# Replacements in a nanobody against a Chloroflexota UPF0235 protein

The starting design was a 124-residue nanobody (VHH) modelled against the UPF0235 protein DCP37_16315 from Chloroflexota.

Target sequence: MAELQVRVTPRAKRNAIELDDDGRIRVRVTAVPERGKANAAVVALIAKTLGLSKRSIAVVRGHTSRDKLIAVDGMDRDEVLERLIG

Starting nanobody: QVQLQESGGGLVQAGGSLRLSCTTSGRTSNILAKSWFRQAPGEEREFVGAIAGPGGDTYYADSVKGRFTISRDNAKNTFYLQMNSLKTEDTAVYYCAASSILSTDLSSTEGAYWGQGTQVTVSS

This is the structural model for those sequences.
Amino acid sequence: MAELQVRVTPRAKRNAIELDDDGRIRVRVTAVPERGKANAAVVALIAKTLGLSKRSIAVVRGHTSRDKLIAVDGMDRDEVLERLIG
Amino acid sequence: QVQLQESGGGLVQAGGSLRLSCTTSGRTSNILAKSWFRQAPGEEREFVGAIAGPGGDTYYADSVKGRFTISRDNAKNTFYLQMNSLKTEDTAVYYCAASSILSTDLSSTEGAYWGQGTQVTVSS
């Protein structure tokens, strides 16, 4: 299981994942931040990007914060990063 | 930060094949998407295809699907466009691009670094 620290931008123009210059993960979602909608969109985007079920992905900390801790079941952190890097 | 250089362009007869290379250098450890675009004179730059995501999945514009193949060799910091069954309408300047942003719109140019372009000319 990997735990990912991500920064989330809700109400973005498009859904996207970025590795910034410091190697940090940023996630943009078009969803609004209210009522868990942004969290659901972040989970869906990460699951799609990694080729995993949404059930493998959970927000475990920072439910109301733009800085979130995301758990990925079934792979470790290095494996997640390797899959993101083309 | 990231420099890209295309090579392999040239003149080829219709029905022929050509392989383009894009060598990347500089800060490449945060690149999530690698792509090819092309631009014919007087036209907008057109998405050709991309390699991104888990396992190096590939995606192509409908106009080239089945004829063009994108691959990569990360040990050489190089990715490729294999162009088969070339048509005169494939004539264009081909650009490689690399981005730290993986968008659900794979034709997005946000955050892209670009090569200088290489001319491909397909004669009948």

Nothing was assayed: all structures and binding effects were model predictions. Residues are numbered sequentially along each chain, without an antibody scheme.

The binder's CDR3 lay along a target strand and the loop preceding it, with Ser100, Leu102 and Thr104 making backbone hydrogen bonds to target Leu19, Ile17 and Asn15, respectively. In CDR1, Leu32 sat against target Ile17, Glu18, Leu19, Leu84 and Ile85, while Pro54 in CDR2 met target Thr49, Leu50 and Arg83. Salt bridges joined binder Arg27 to target Asp21 and binder Glu110 to target Arg28.

Each mutant below carried binder replacements made on the current lead, the best design up to that point.

## Thr104Asp

Thr104 in CDR3 held target Asn15 through a backbone hydrogen bond. With Thr104Asp in place, the nanobody was predicted to bind far better, and this mutant became the current lead.

Aspartate kept the bond and also packed against Asn15. Its negative charge may have suited a loop that includes target Arg14, although it formed no salt bridge.

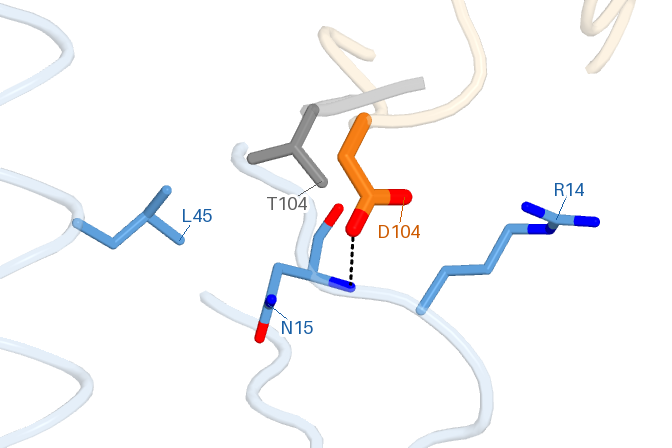
Thr104Asp near target Arg14, Asn15 and Leu45, with the old side chain gray, the new one orange and target residues blue. Dashes in these pictures mark polar contacts in a single prediction; the description keeps to bonds found in a majority of the models.

## Ser100Asn

Ser100 in CDR3 paired its backbone with that of target Leu19. With Ser100Asn, predicted binding improved, and the replacement was carried forward.

Asparagine preserved the pairing and added a side-chain hydrogen bond to the Leu19 backbone. Its short amide probably had the reach to engage the strand without displacing CDR3.

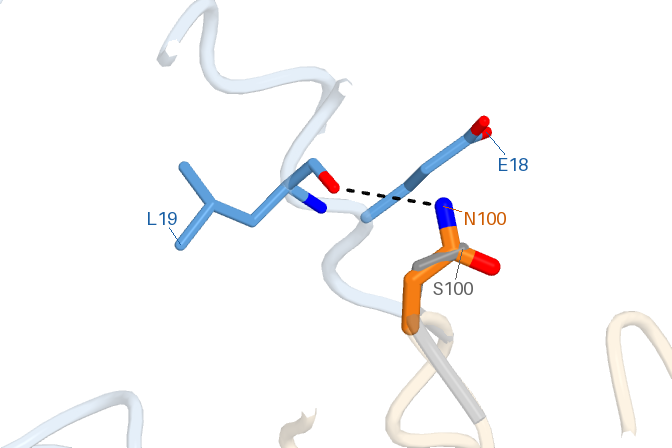
Ser100Asn beside target Glu18 and Leu19.

## Asn100Arg/Ser103Asp

Asn100 was bonded to the target Leu19 backbone, while Ser103, also in CDR3, only brushed target Arg14, Asn15 and Ala16. Once the binder acquired Asn100Arg/Ser103Asp, the complex was expected to be far less stable, so the current lead stayed.

Arg100 formed a salt bridge with target Glu18, and Asp103 with target Arg14, but position 100 lost its bonds to Leu19. This mutant alone could not divide the cost between the replacements.

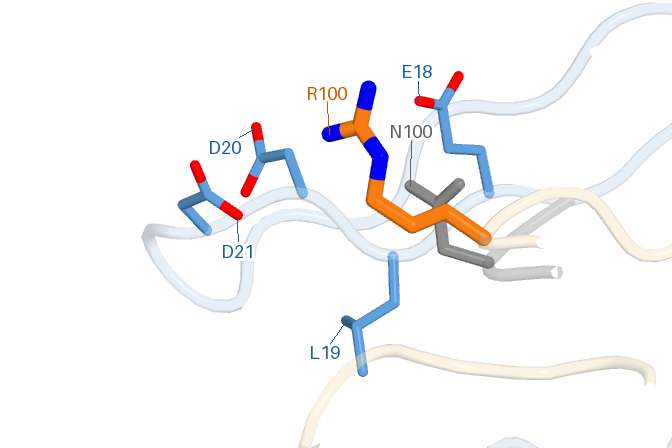
Asn100Arg with target Glu18, Leu19, Asp20 and Asp21.

## Ile31Met

In the current lead, Ile31 of CDR1 made only glancing contact with target Leu84 and Ile85. Ile31Met hurt predicted binding badly and was dropped.

The mutant could not be placed reliably on the target, so contacts offered no explanation. Branched isoleucine may have helped shape CDR1 in a way that flexible methionine could not.

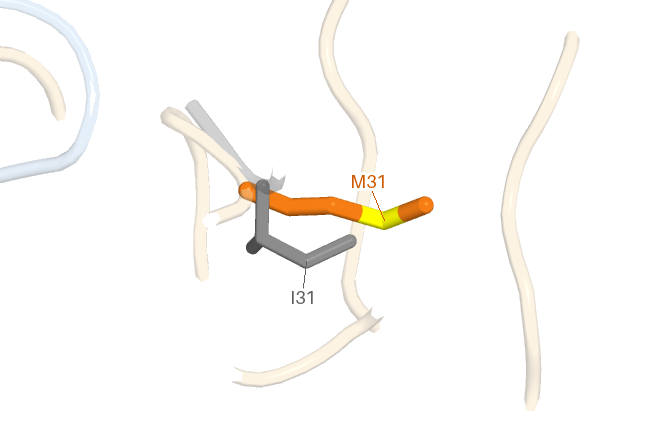
Ile31Met, superimposed on the earlier design's pose, with no target residue close enough to draw.

## Gly55Arg

Gly55 in CDR2 had no persistent contact with the target. Compared with the current lead, Gly55Arg ranked about equally for predicted binding and was not adopted.

The arginine merely grazed target Gly51, suggesting a rim position with room for a long side chain but little for it to grip.

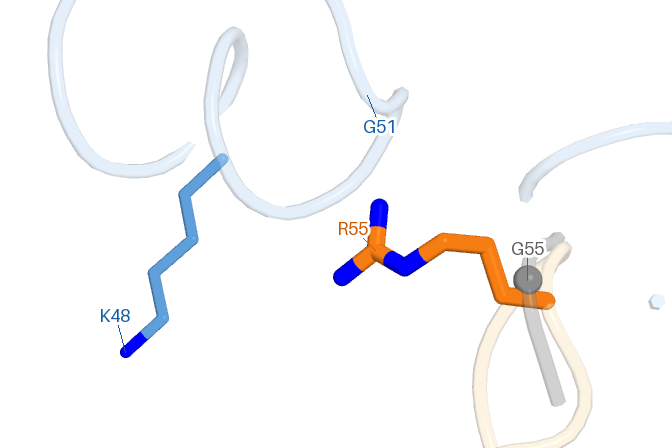
Gly55Arg near target Lys48 and Gly51.

## Asn30Gly/Ser103Asp

Asn30 in CDR1 rested against target Leu19 and hydrogen-bonded to its backbone and to target Asp21; Ser103 skimmed target Arg14 through Ala16. Asn30Gly/Ser103Asp severely impaired modelled binding and was discarded.

No dependable arrangement of the complex emerged. Glycine removed the bonding amide and may have loosened CDR1, but its effect was not separated from that of Asp103.

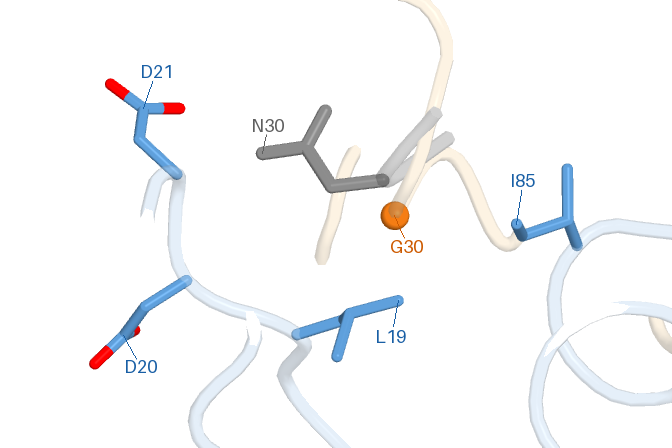
Asn30Gly, overlaid on the earlier design's pose, with target Leu19, Asp20, Asp21 and Ile85.

## Ala52Val/Pro54Glu

In CDR2, Ala52 had no lasting target contact, whereas Pro54 leaned on target Thr49, Leu50 and Arg83. With Ala52Val/Pro54Glu in place, the nanobody was predicted to bind far worse, and neither replacement was kept.

The binding geometry was uncertain. Exchanging a rigid, nonpolar ring for a carboxylate could have spoiled the packing, or valine could have crowded the loop.

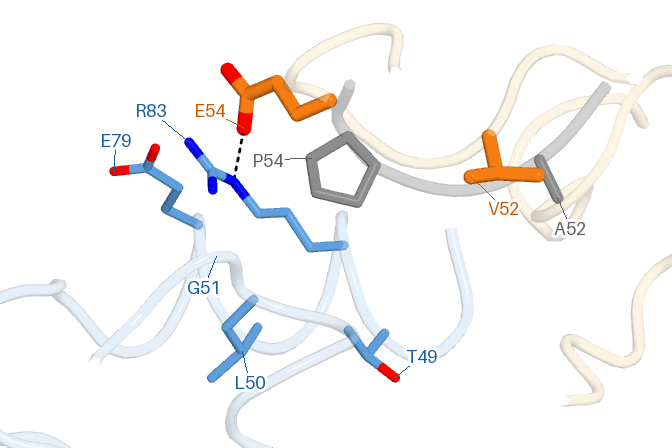
Ala52Val/Pro54Glu with target Thr49, Leu50, Gly51, Glu79 and Arg83.

## Ser103Asp

Here Ser103, with its faint contacts to target Arg14, Asn15 and Ala16, was replaced alone. Predicted binding suffered greatly with Ser103Asp, leaving the current lead unchanged.

Aspartate packed against target Arg14 and formed a salt bridge with it, so the contacts did not explain the loss. One possibility was that another acid beside binder Asp104 and Asp105 strained CDR3 through charge repulsion.

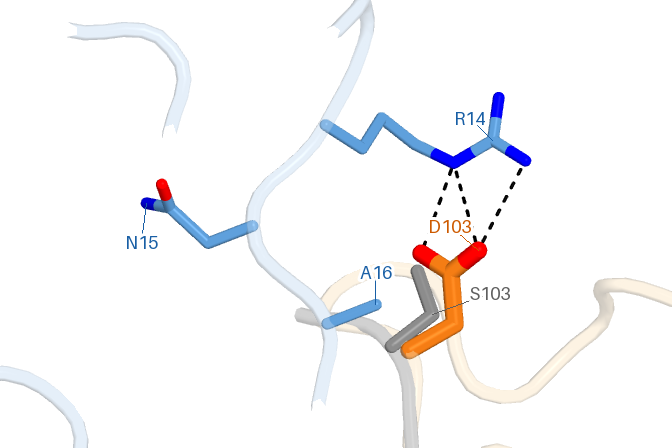
Ser103Asp beside target Arg14, Asn15 and Ala16.

## Asn100Tyr/Glu110Ile

Asn100 gripped the target Leu19 backbone, and Glu110, further along CDR3, paired with target Arg28. With Asn100Tyr/Glu110Ile, the complex was expected to be much less stable, and the pair was set aside.

The model settled on no trustworthy pose. Isoleucine could not supply the salt bridge, and tyrosine may have been too bulky beside the strand; either might have been responsible.

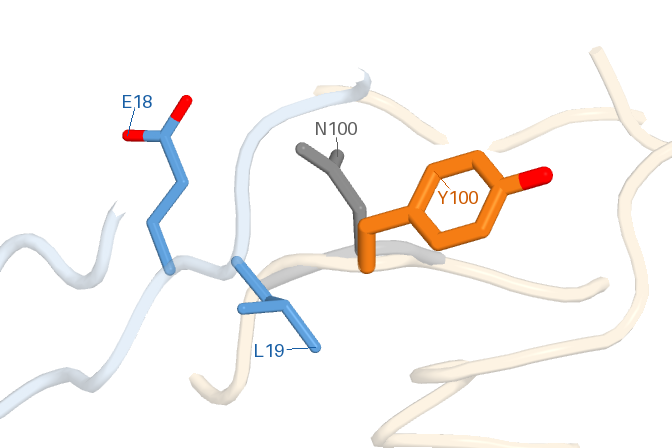
Asn100Tyr, placed on the earlier design's pose, beside target Glu18 and Leu19.

## Asn100Arg

This mutant changed only Asn100, the partner of the target Leu19 backbone. Asn100Arg hurt predicted binding, so asparagine stayed.

Arginine reached target Glu18 for a salt bridge but gave up the Leu19 hydrogen bonds, and binder Asn30 lost its own bond to that backbone. The charge pair apparently could not repay a weaker hold on the strand.

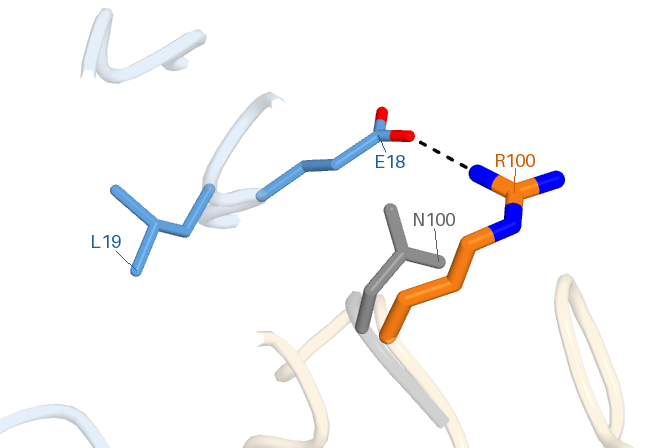
Asn100Arg next to target Glu18 and Leu19.

## Ala33Lys/Ala52Thr

Neither Ala33 in CDR1 nor Ala52 in CDR2 touched the target consistently. Against the current lead, Ala33Lys/Ala52Thr ranked higher for predicted binding, and both replacements were carried forward.

The new side chains also lacked steady target contacts. However, binder Pro54 traded target Leu50 and Arg83 for Leu84, and binder Ser103 settled against target Ala16. An indirect effect on loop positioning seemed likely, though neither replacement could be credited individually.

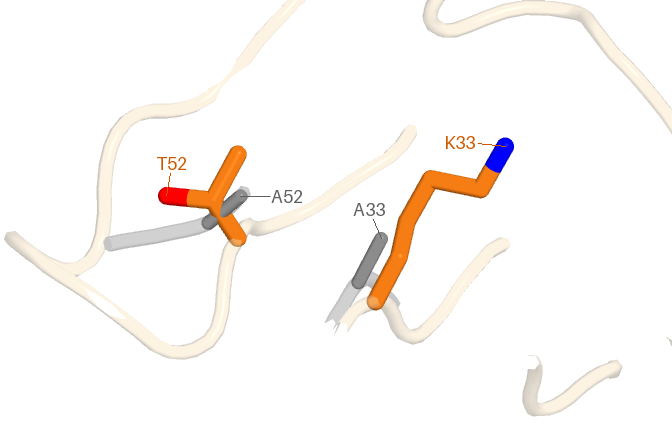
Ala33Lys/Ala52Thr, with no target residue near enough to show.

## Asn30Gln

Asn30 still packed against target Leu19 and bonded to its backbone and to target Asp21. Asn30Gln strongly impaired computed binding and was not retained.

Glutamine touched both residues and bonded to the Asp21 backbone, but the hydrogen bond to Leu19 disappeared. The extra methylene probably carried the amide past its best position.

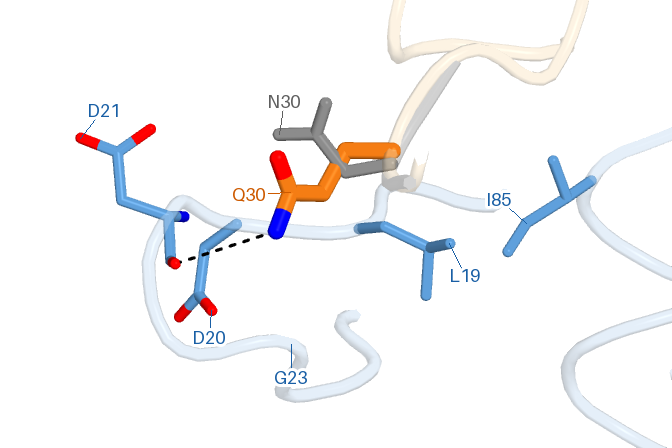
Asn30Gln among target Leu19, Asp20, Asp21 and Ile85.

## Asn100Glu

Asn100 continued to tie CDR3 to the target Leu19 backbone. Carrying Asn100Glu, the nanobody was predicted to bind far worse, and the current lead stood.

Glutamate only skimmed target Ile17, Glu18 and Leu19. CDR1 gained bonds to target Gly86, but binder Arg27 lost contacts with target Asp21. Extra length, plus repulsion from target Glu18 and Asp20, plausibly pushed this position off the strand.

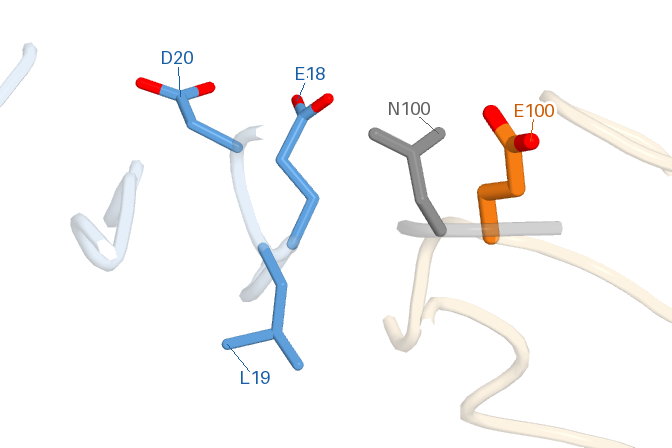
Asn100Glu near target Glu18, Leu19 and Asp20.

## Asn30Lys

Asn30 linked the target Leu19 backbone and target Asp21 through hydrogen bonds. Predicted binding suffered with Asn30Lys, and the mutant was dropped.

Lysine kept the packing against Leu19 and formed a salt bridge with Asp21, but lacked the backbone bond. The favorable charge may have made this loss milder than glutamine's.

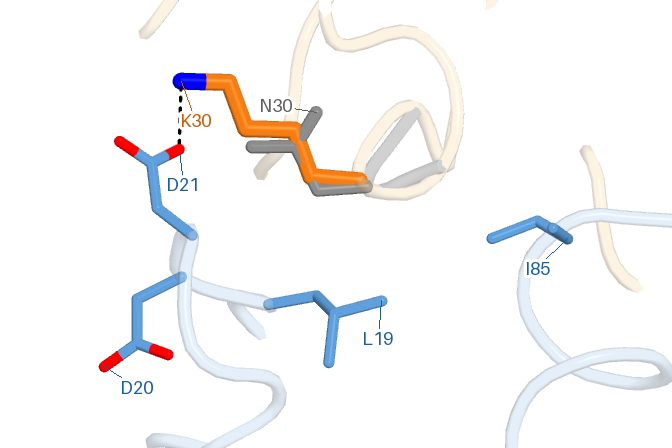
Asn30Lys with target Leu19, Asp20, Asp21 and Ile85.

## Leu32His/Asp105Ser

Leu32 nestled between the target strand at Ile17 through Leu19 and the helix bearing Leu84 and Ile85; Asp105 in CDR3 lay against target Arg14. After Leu32His/Asp105Ser, the complex was expected to be far less stable, and both were discarded.

The binder's placement became unreliable. Polar histidine probably suited the largely hydrophobic patch poorly, although removing an acid near Arg14 could also have contributed.

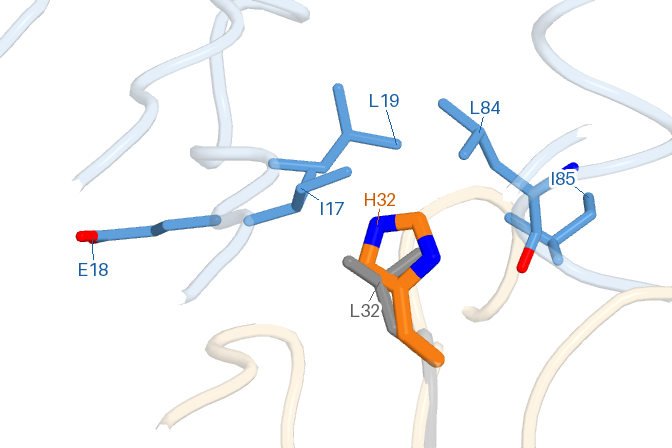
Leu32His, superimposed on the earlier design's pose, among target Ile17, Glu18, Leu19, Leu84 and Ile85.

## Asp104Glu

Asp104 by now engaged target Asn15 through backbone pairing, a further hydrogen bond and packing. Asp104Glu hurt modelled binding, so aspartate remained.

Glutamate kept the charge and those interactions, but binder Ser103 lost its packing against target Ala16. The longer side chain may have nudged the neighboring backbone out of place.

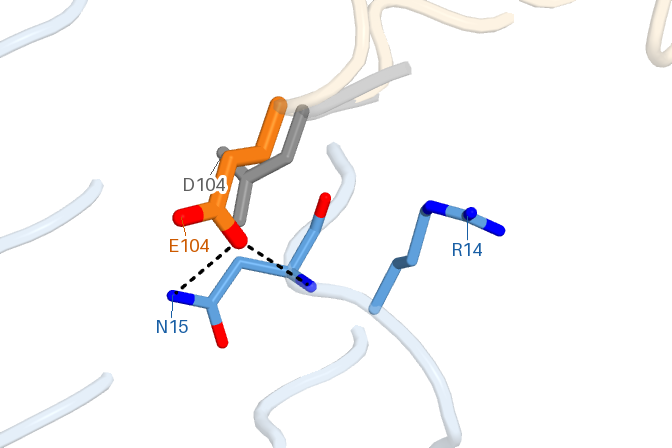
Asp104Glu beside target Arg14 and Asn15.

## Ser103Glu

Ser103 rested against target Ala16. Measured against the current lead in predicted binding, Ser103Glu ranked far lower and was left behind.

Glutamate retained that contact and formed a salt bridge with target Arg14. Meanwhile, binder Asp105 lost its packing against Arg14, and binder Pro54 shifted from target Thr49 and Leu84 to Arg83. As with aspartate here, crowding acids together may have unsettled CDR3.

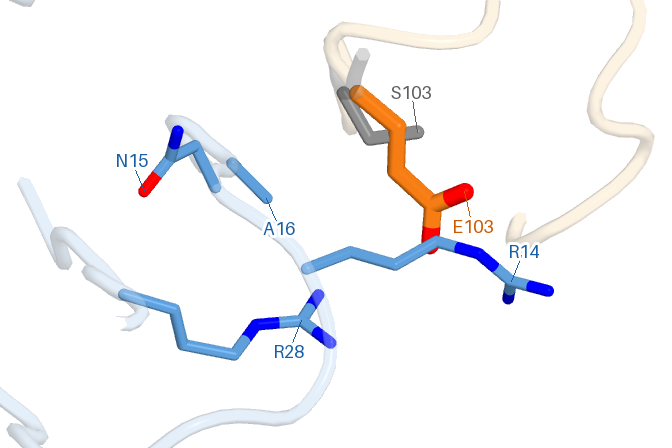
Ser103Glu with target Arg14, Asn15, Ala16 and Arg28.

## Ser29Arg/Asn30Gly

Ser29 in CDR1 lightly touched target Leu19 and Ile85, while Asn30 bonded to target Leu19 and Asp21. Ser29Arg/Asn30Gly impaired predicted binding and was not adopted.

Arg29 packed against Ile85, and CDR1 gained bonds to target Gly86, but Gly30 scarcely reached Leu19 and binder Pro54 slipped off target Thr49 and Leu84. Losing the amide was a plausible cause, though the pair did not isolate it.

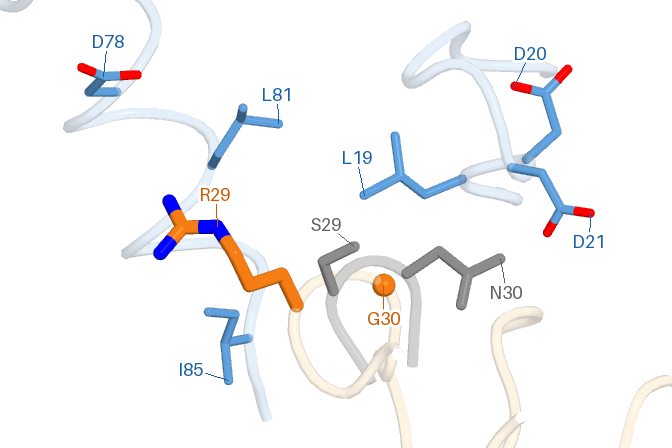
Ser29Arg/Asn30Gly near target Leu19, Asp20, Asp21, Asp78, Leu81 and Ile85.

## The best design and what this target wants

The best design carried Ala33Lys/Ala52Thr/Ser100Asn/Thr104Asp. It was predicted to bind far better than the start, with a confidently modelled interface.

Final nanobody: QVQLQESGGGLVQAGGSLRLSCTTSGRTSNILKKSWFRQAPGEEREFVGAITGPGGDTYYADSVKGRFTISRDNAKNTFYLQMNSLKTEDTAVYYCAASNILSDDLSSTEGAYWGQGTQVTVSS

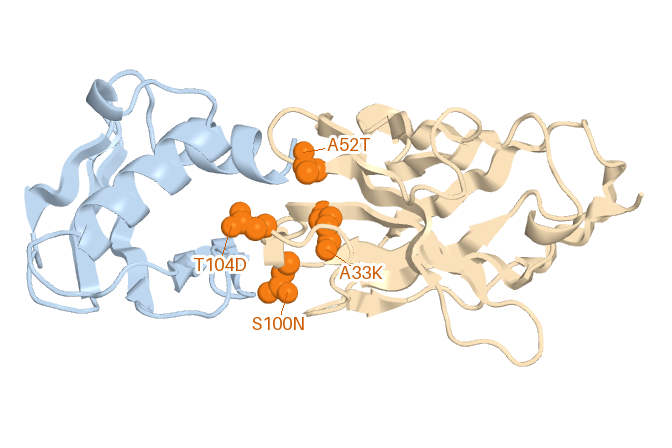
The whole final complex, with the target pale blue, the binder pale orange and side chains that differ from the start as orange spheres.

The predictions favored a CDR3 whose backbone paired with target Asn15, Ile17 and Leu19, supported by short polar side chains. Aspartate at binder position 104 gave the largest gain. Asparagine was preferred at binder positions 100 and 30, where it bonded to the target Leu19 backbone. Lys33 and Thr52 helped as a pair, apparently indirectly.

The favored binder also kept hydrophobic Leu32 between the target's strand and helix, Pro54 against target Thr49 and Leu84, and acidic Glu110 opposite target Arg28. These were replaced only in double mutants, so their individual importance remained an inference. Binder Ile31 was preferred to methionine despite its slight contact.

The predictions argued against longer side chains at binder positions 30, 100 and 104, and against an acid in place of Ser103. New salt bridges to target Arg14, Glu18 or Asp21 all appeared in mutants with weaker predicted binding, so the models favored preserving the close fit along the strand over reaching for nearby charges.